The starting design was a 64-residue minibinder that laid its first strand alongside a strand of its target, a CopG family transcriptional regulator, and rested its second helix on the neighbouring hydrophobic surface. All structures and changes in binding were computed, and none was confirmed by measurement.

Target sequence: MAETEKLTINLSIMDLGQIDLLVEEGFYTNRTDMIRTAIRRELSRHDEVIKQSTVRLNMVMGVLVYTKDGLEKRLAKGEKLKIRVVGMLVIANDVPAELADATIESVVVLGSFRASKAVKEVLADRIK

Starting binder sequence: MSKFMKEVLASGVFQVNLFPDEKNGKPITRLIFIADDGTTKEKEFDTKEEAEDFLEELAEELLQ

The binder's Phe14 and Val16 formed backbone hydrogen bonds with target Val65 and Val63. From the helix, Leu55, Ala59, Leu62 and Leu63 covered a target patch including Val63, Val65, Met88, Val90, Ala92 and Ala115. Around this core, binder Asp36, Glu52 and Glu56 formed salt bridges with target Arg74, Arg40 and Arg114, respectively. Each candidate was made from the current lead, the best design up to that point.

## Candidate 1

The first variant assessed carried Phe14 to Lys, Asp21 to Glu and Leu63 to Ala, and its predicted binding was far weaker than the starting design's. It could not be placed reliably on the target. Shortening Leu63 may have cost packing against target Arg114 and Ala115, while lysine replaced a ring that had lain on target Val65.

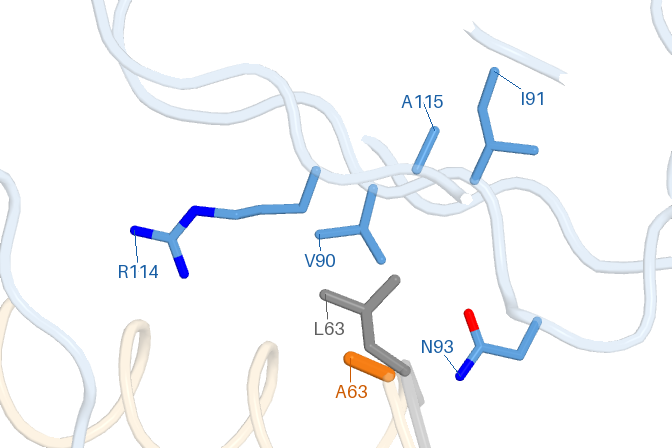
Leu63 to Ala is shown with the old side chain gray, the new one orange, and target residues, including Arg114 and Ala115, blue. Only one of the repeated predictions is pictured each time, with dashes for its possible hydrogen bonds; the discussion ignores those that don't recur across predictions.

## Candidate 2

With Val13 to Leu, Asp36 to Gln and Leu62 to Phe present, the binder's hold was predicted to loosen, and the starting design was retained. No dependable pose emerged. Neutral glutamine could not preserve the salt bridge to target Arg74, and phenylalanine may have crowded target Val65, Val90 and Ala92.

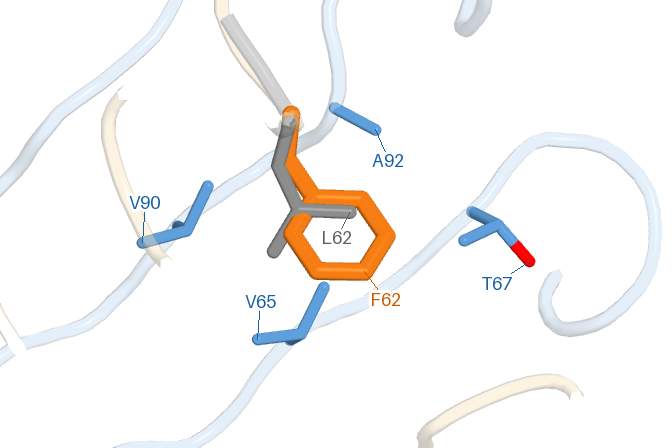
Leu62 to Phe is shown beside target Val65, Thr67, Val90 and Ala92.

## Candidate 3

Next came Phe14 to Glu, which helped predicted binding. Glu14 kept the backbone bond to target Val65 and traded the ring's packing for a salt bridge with target Arg74. Binder Asp36 gained a bridge to target Lys73, although binder Gly12 lost its bonds to target Thr67. Charge pairing with this basic helix apparently outweighed the losses, and the candidate became the current lead.

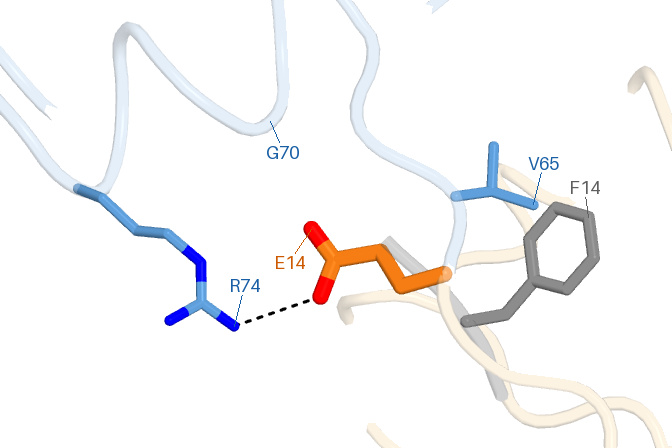
Phe14 to Glu is shown beside target Val65, Gly70 and Arg74.

## Candidate 4

Taken together, Glu14 to Lys, Gln15 to Met and Ile28 to Val appeared to disfavor modelled binding strongly, and none was kept. The binder's placement was uncertain, but reversing the charge facing target Arg74 was a plausible cause. Gln15 had rested on target Val60 and Leu64, so its replacement could also have contributed.

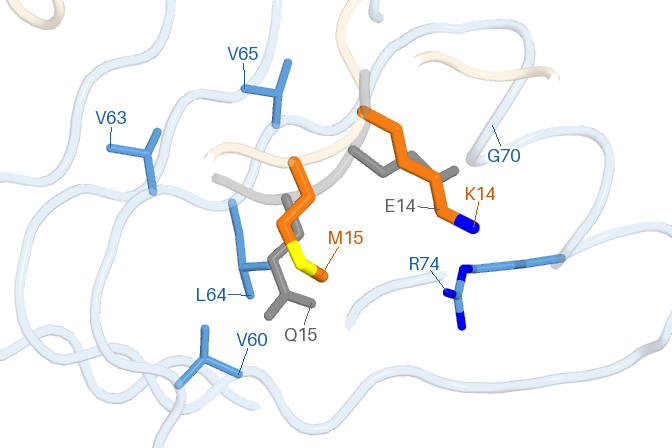
Glu14 to Lys and Gln15 to Met are shown with target Val60, Leu64, Val65 and Arg74.

## Candidate 5

Phe19 to Val, Lys41 to Glu and Leu62 to Val were predicted to enhance affinity over the current lead. Val62 still touched target Val65, Val90 and Ala92; its backbone bond to target Asn93 disappeared, but binder Leu63 gained one. Binder positions 19 and 41 had no stable target contact before or after. The contacts did not clearly explain the gain, and all three changes were carried forward.

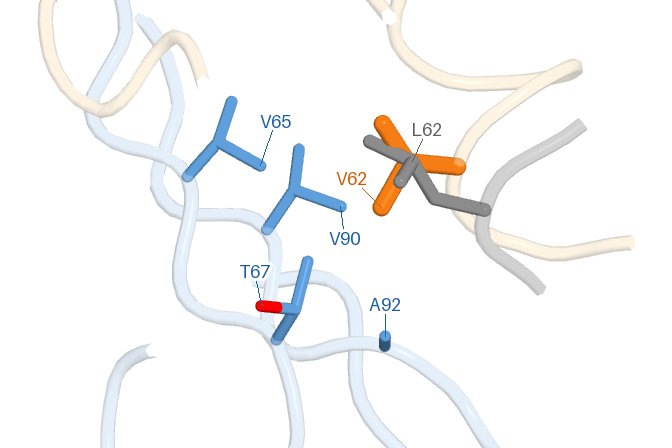
Leu62 to Val is shown among target Val65, Thr67, Val90 and Ala92.

## Candidate 6

For the variant with Met5 to Leu, Lys48 to Tyr and Val62 to Leu, computed binding was on par with the current lead, which stayed in place. Tyr48 packed against and hydrogen-bonded to target Arg40, and Leu62 recovered its backbone bond to target Asn93. Losses elsewhere, including the bond between binder Leu18 and target Met61, may have offset these gains.

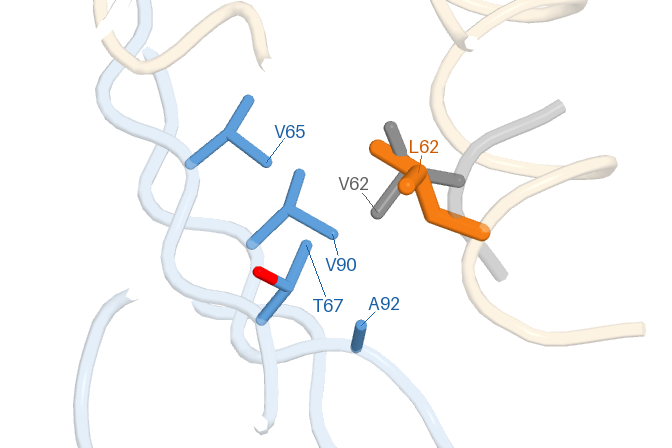
Val62 to Leu is shown beside target Val65, Thr67, Val90 and Ala92.

## Candidate 7

With only Glu14 to Lys introduced, the binder's hold was expected to loosen sharply. Glutamate had bridged to target Arg74 and touched target Tyr66, whereas the lysine variant had no trustworthy pose. This isolated the cost of the reversal, probably the replacement of attraction by repulsion, and Glu14 was retained.

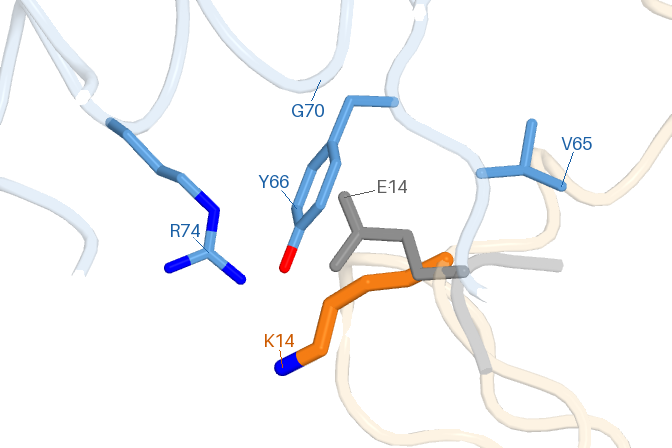
Glu14 to Lys is shown near target Val65, Tyr66 and Arg74.

## Candidate 8

The next combination was Glu14 to Lys, Asn17 to Ile and Val62 to Leu. It hurt predicted binding badly and was dropped. Lys14 kept the backbone bond to target Val65, but the salt bridges to target Arg74 and Lys73 were lost, as was Asn17's faint contact. Leu62's renewed bond to target Asn93 evidently could not compensate.

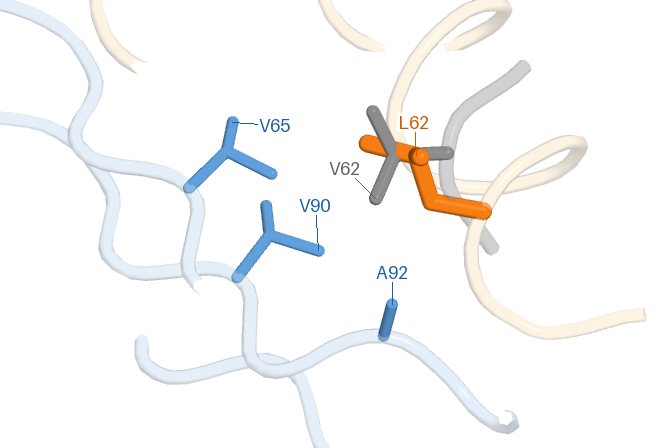
Val62 to Leu is shown against target Val65, Val90 and Ala92.

## Candidate 9

As a group, Gln15 to Met, Glu22 to Pro and Glu41 to Phe appeared highly unfavorable to computed binding and were discarded. The contacts offered no explanation: Met15 lay on target Val60 and Leu64 as glutamine had, and the other two positions had no lasting target contact. Proline, lacking a backbone amide hydrogen, may have disturbed the binder's first strand.

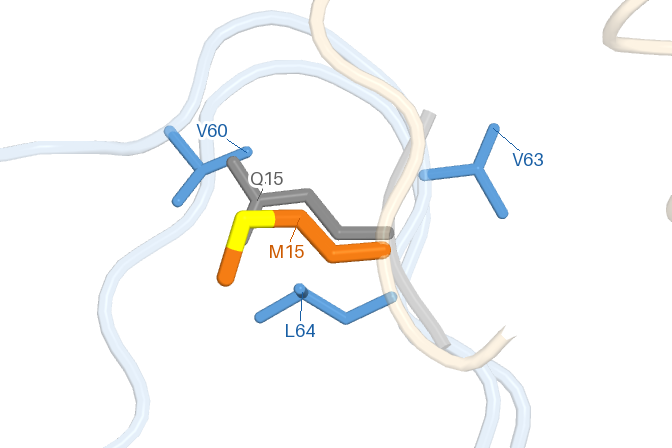
Gln15 to Met is shown with target Val60, Val63 and Leu64.

## Candidate 10

Compared with the current lead, Leu18 to Ile, Lys48 to Tyr and Val62 to Leu were predicted to enhance affinity, and all were adopted. Tyr48 lay against target Arg40, binder Leu62 and Gln64 bonded to target Asn93, and binder Glu60 and Leu63 reached target Ala2 and Ala115. Ile18 lost the backbone bond to target Met61 and only grazed target Gly62. A better seated helix may explain the gain. Since candidate 6 shared the other two changes, the difference presumably lay in introducing Ile18 or keeping Met5.

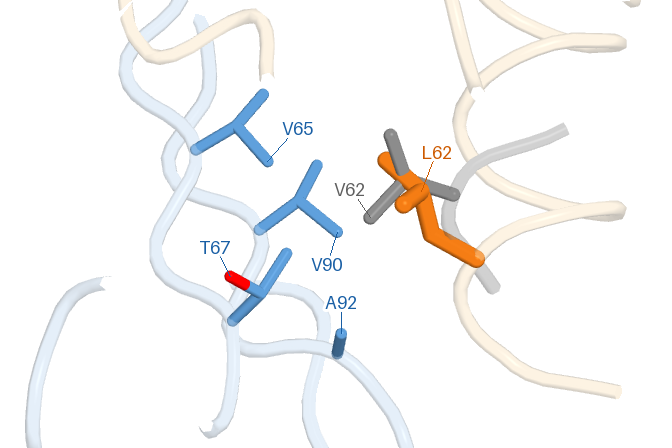
Val62 to Leu is shown among target Val65, Thr67, Val90 and Ala92.

## Candidate 11

Here the Glu14 to Leu variant was assessed, and its predicted binding was weaker than the current lead's. Leucine packed against target Val65, and binder Gly12 regained its bonds to target Thr67, but the bridges to target Arg74 and Lys73 disappeared. Hydrophobic contact again seemed worth less here than charge pairing, and glutamate stayed.

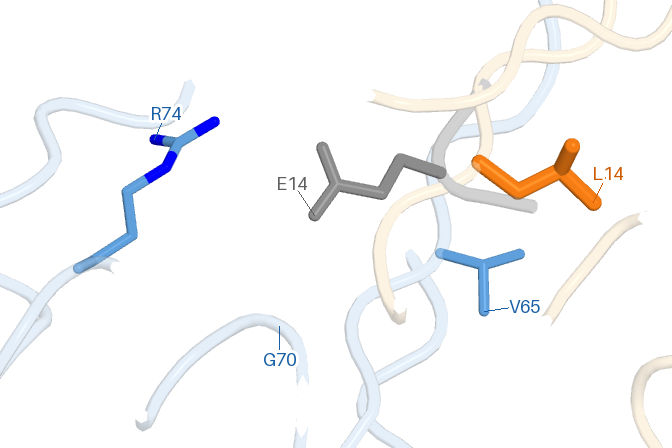
Glu14 to Leu is shown beside target Val65, Gly70 and Arg74.

## Candidate 12

Once Ile18 to Val, Glu49 to Tyr and Ala59 to Leu were present, the modelled hold loosened greatly. Tyr49 gave up a salt bridge to target Arg40. Ala59 had sat against target Met88, yet the larger leucine only brushed that patch, and binder Glu56 lost its bridge to target Arg114. The added bulk may have displaced the helix. None of the changes was kept.

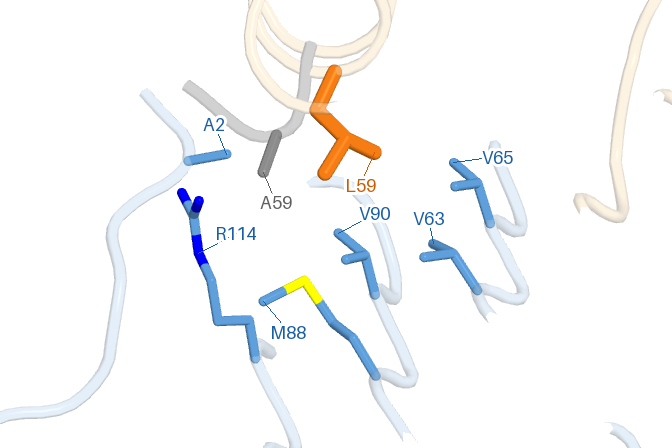
Ala59 to Leu is shown facing target Val63, Val65, Met88 and Val90.

## Candidate 13

Val13 to Asn, Leu55 to Arg and Leu62 to Tyr were considered next. They severely hurt predicted binding and were set aside. No reliable pose was found, but both leucines had covered nonpolar target surface, at Val63 and around Val90, where burying a charge or a bulky polar ring would probably be costly.

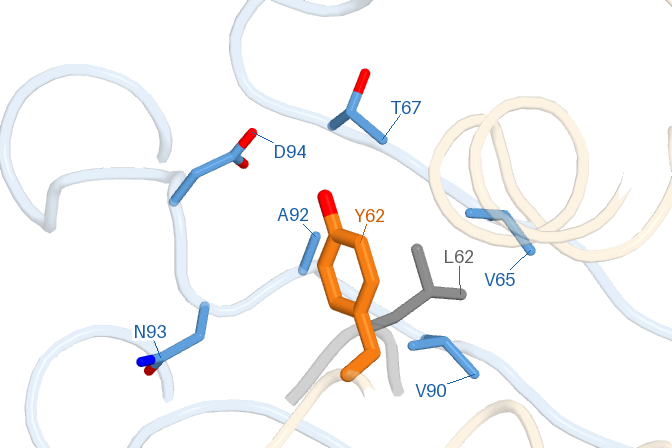
Leu62 to Tyr is shown near target Val65, Val90, Ala92 and Asn93, with the variant laid onto the earlier design's pose.

## Candidate 14

In combination, Gln15 to Arg, Ile18 to His and Leu62 to Phe appeared to disfavor computed binding heavily, leaving the current lead unchanged. Arg15 retained glutamine's contacts, and His18 gained a backbone bond to target Met61. Phe62, however, touched target Thr67 in place of Val90, and the helix lost contacts with target Arg40, Ala2 and Ala115, suggesting a poorer fit.

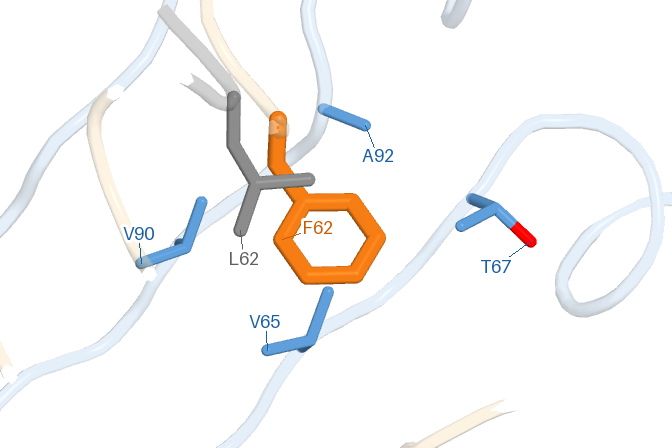
Leu62 to Phe is shown among target Val65, Thr67, Val90 and Ala92.

## Candidate 15

Glu49 to Ala, Leu62 to Phe and Leu63 to Ile were predicted to reduce affinity far below that of the current lead and were not adopted. Alanine removed the bridge to target Arg40, Phe62 again exchanged target Val90 for Thr67, and Ile63 no longer reached target Ala115. Any of these losses could have contributed.

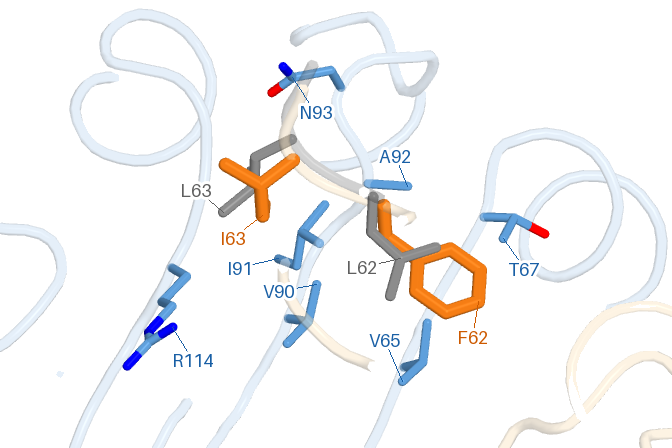
Leu62 to Phe and Leu63 to Ile are shown with target Val65, Thr67, Val90, Ala92 and Arg114.

## Candidate 16

The variant bearing Glu14 to Arg, Leu55 to Arg and Glu56 to Asn had much weaker predicted binding than the current lead and was rejected. Its pose was unresolved. It removed the acidic partners of target Arg74 and Arg114 and put a charge where leucine had covered target Val63, all plausible penalties.

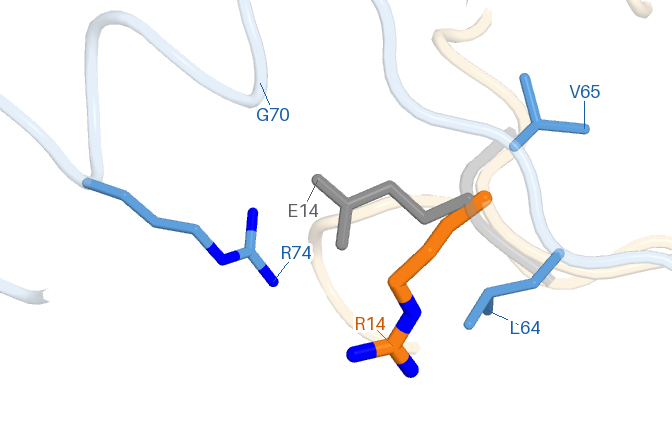
Glu14 to Arg is shown near target Leu64, Val65 and Arg74.

## Candidate 17

With Glu14 to Phe, Ile18 to Leu and Leu63 to Ala in place, the binder's hold was predicted to slacken greatly, and the current lead stood. Phe14 restored packing on target Val65 but forfeited the bridge to target Arg74, while Leu18 made no stable contact. Ala63 kept target Arg114 but lost Val90 and Ala115, which probably added to the cost.

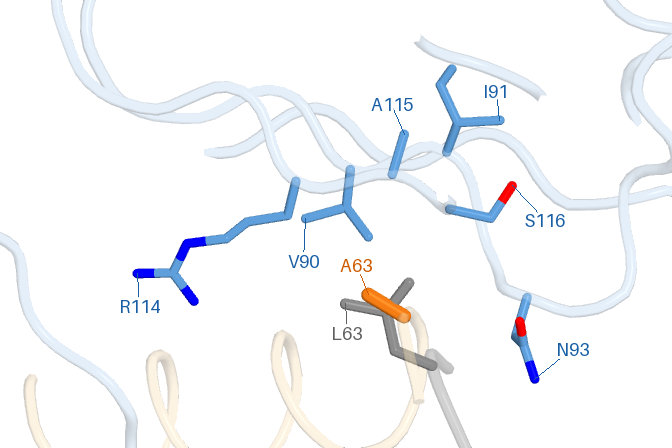
Leu63 to Ala is shown beside target Val90, Arg114 and Ala115.

## The resulting design

Candidate 10 was the best overall, with a confidently modelled interface and far better predicted binding than the start. Its net changes were Phe14 to Glu, Leu18 to Ile, Phe19 to Val, Lys41 to Glu and Lys48 to Tyr.

Final binder sequence: MSKFMKEVLASGVEQVNIVPDEKNGKPITRLIFIADDGTTEEKEFDTYEEAEDFLEELAEELLQ

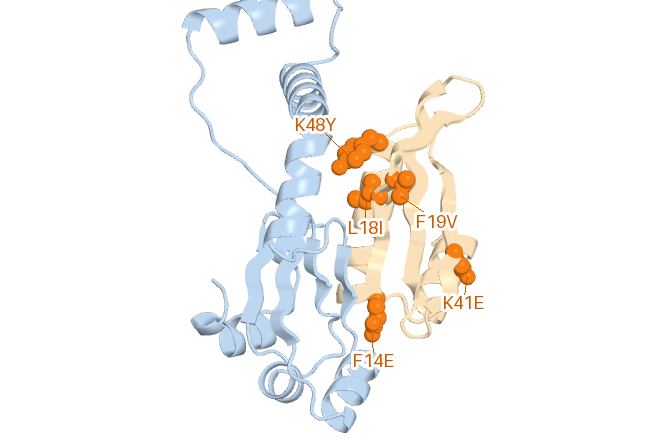
The final complex is shown with the target pale blue, the binder pale orange and side chains differing from the start as orange spheres.

The predictions favored a binder that paired its backbone at positions 14 and 16 with target Val65 and Val63 and covered the adjoining nonpolar patch with aliphatic side chains: leucine at 55 and 63, a small alanine at 59, and leucine or valine at 62. Around this core they favored acids, with binder Glu14, Asp36, Glu49 and Glu56 meeting target Arg74, Lys73, Arg40 and Arg114, respectively. Binder Tyr48 and Gln15 added packing at the edges.

The firmest preference was for glutamate at binder position 14, which surpassed phenylalanine, leucine and especially lysine in single changes. On the weaker evidence of combined changes, the predictions also argued against aromatic rings at 62, arginine at 55, added bulk at 59, alanine at 63, replacing Gln15, and removing the acids that faced the target's basic residues.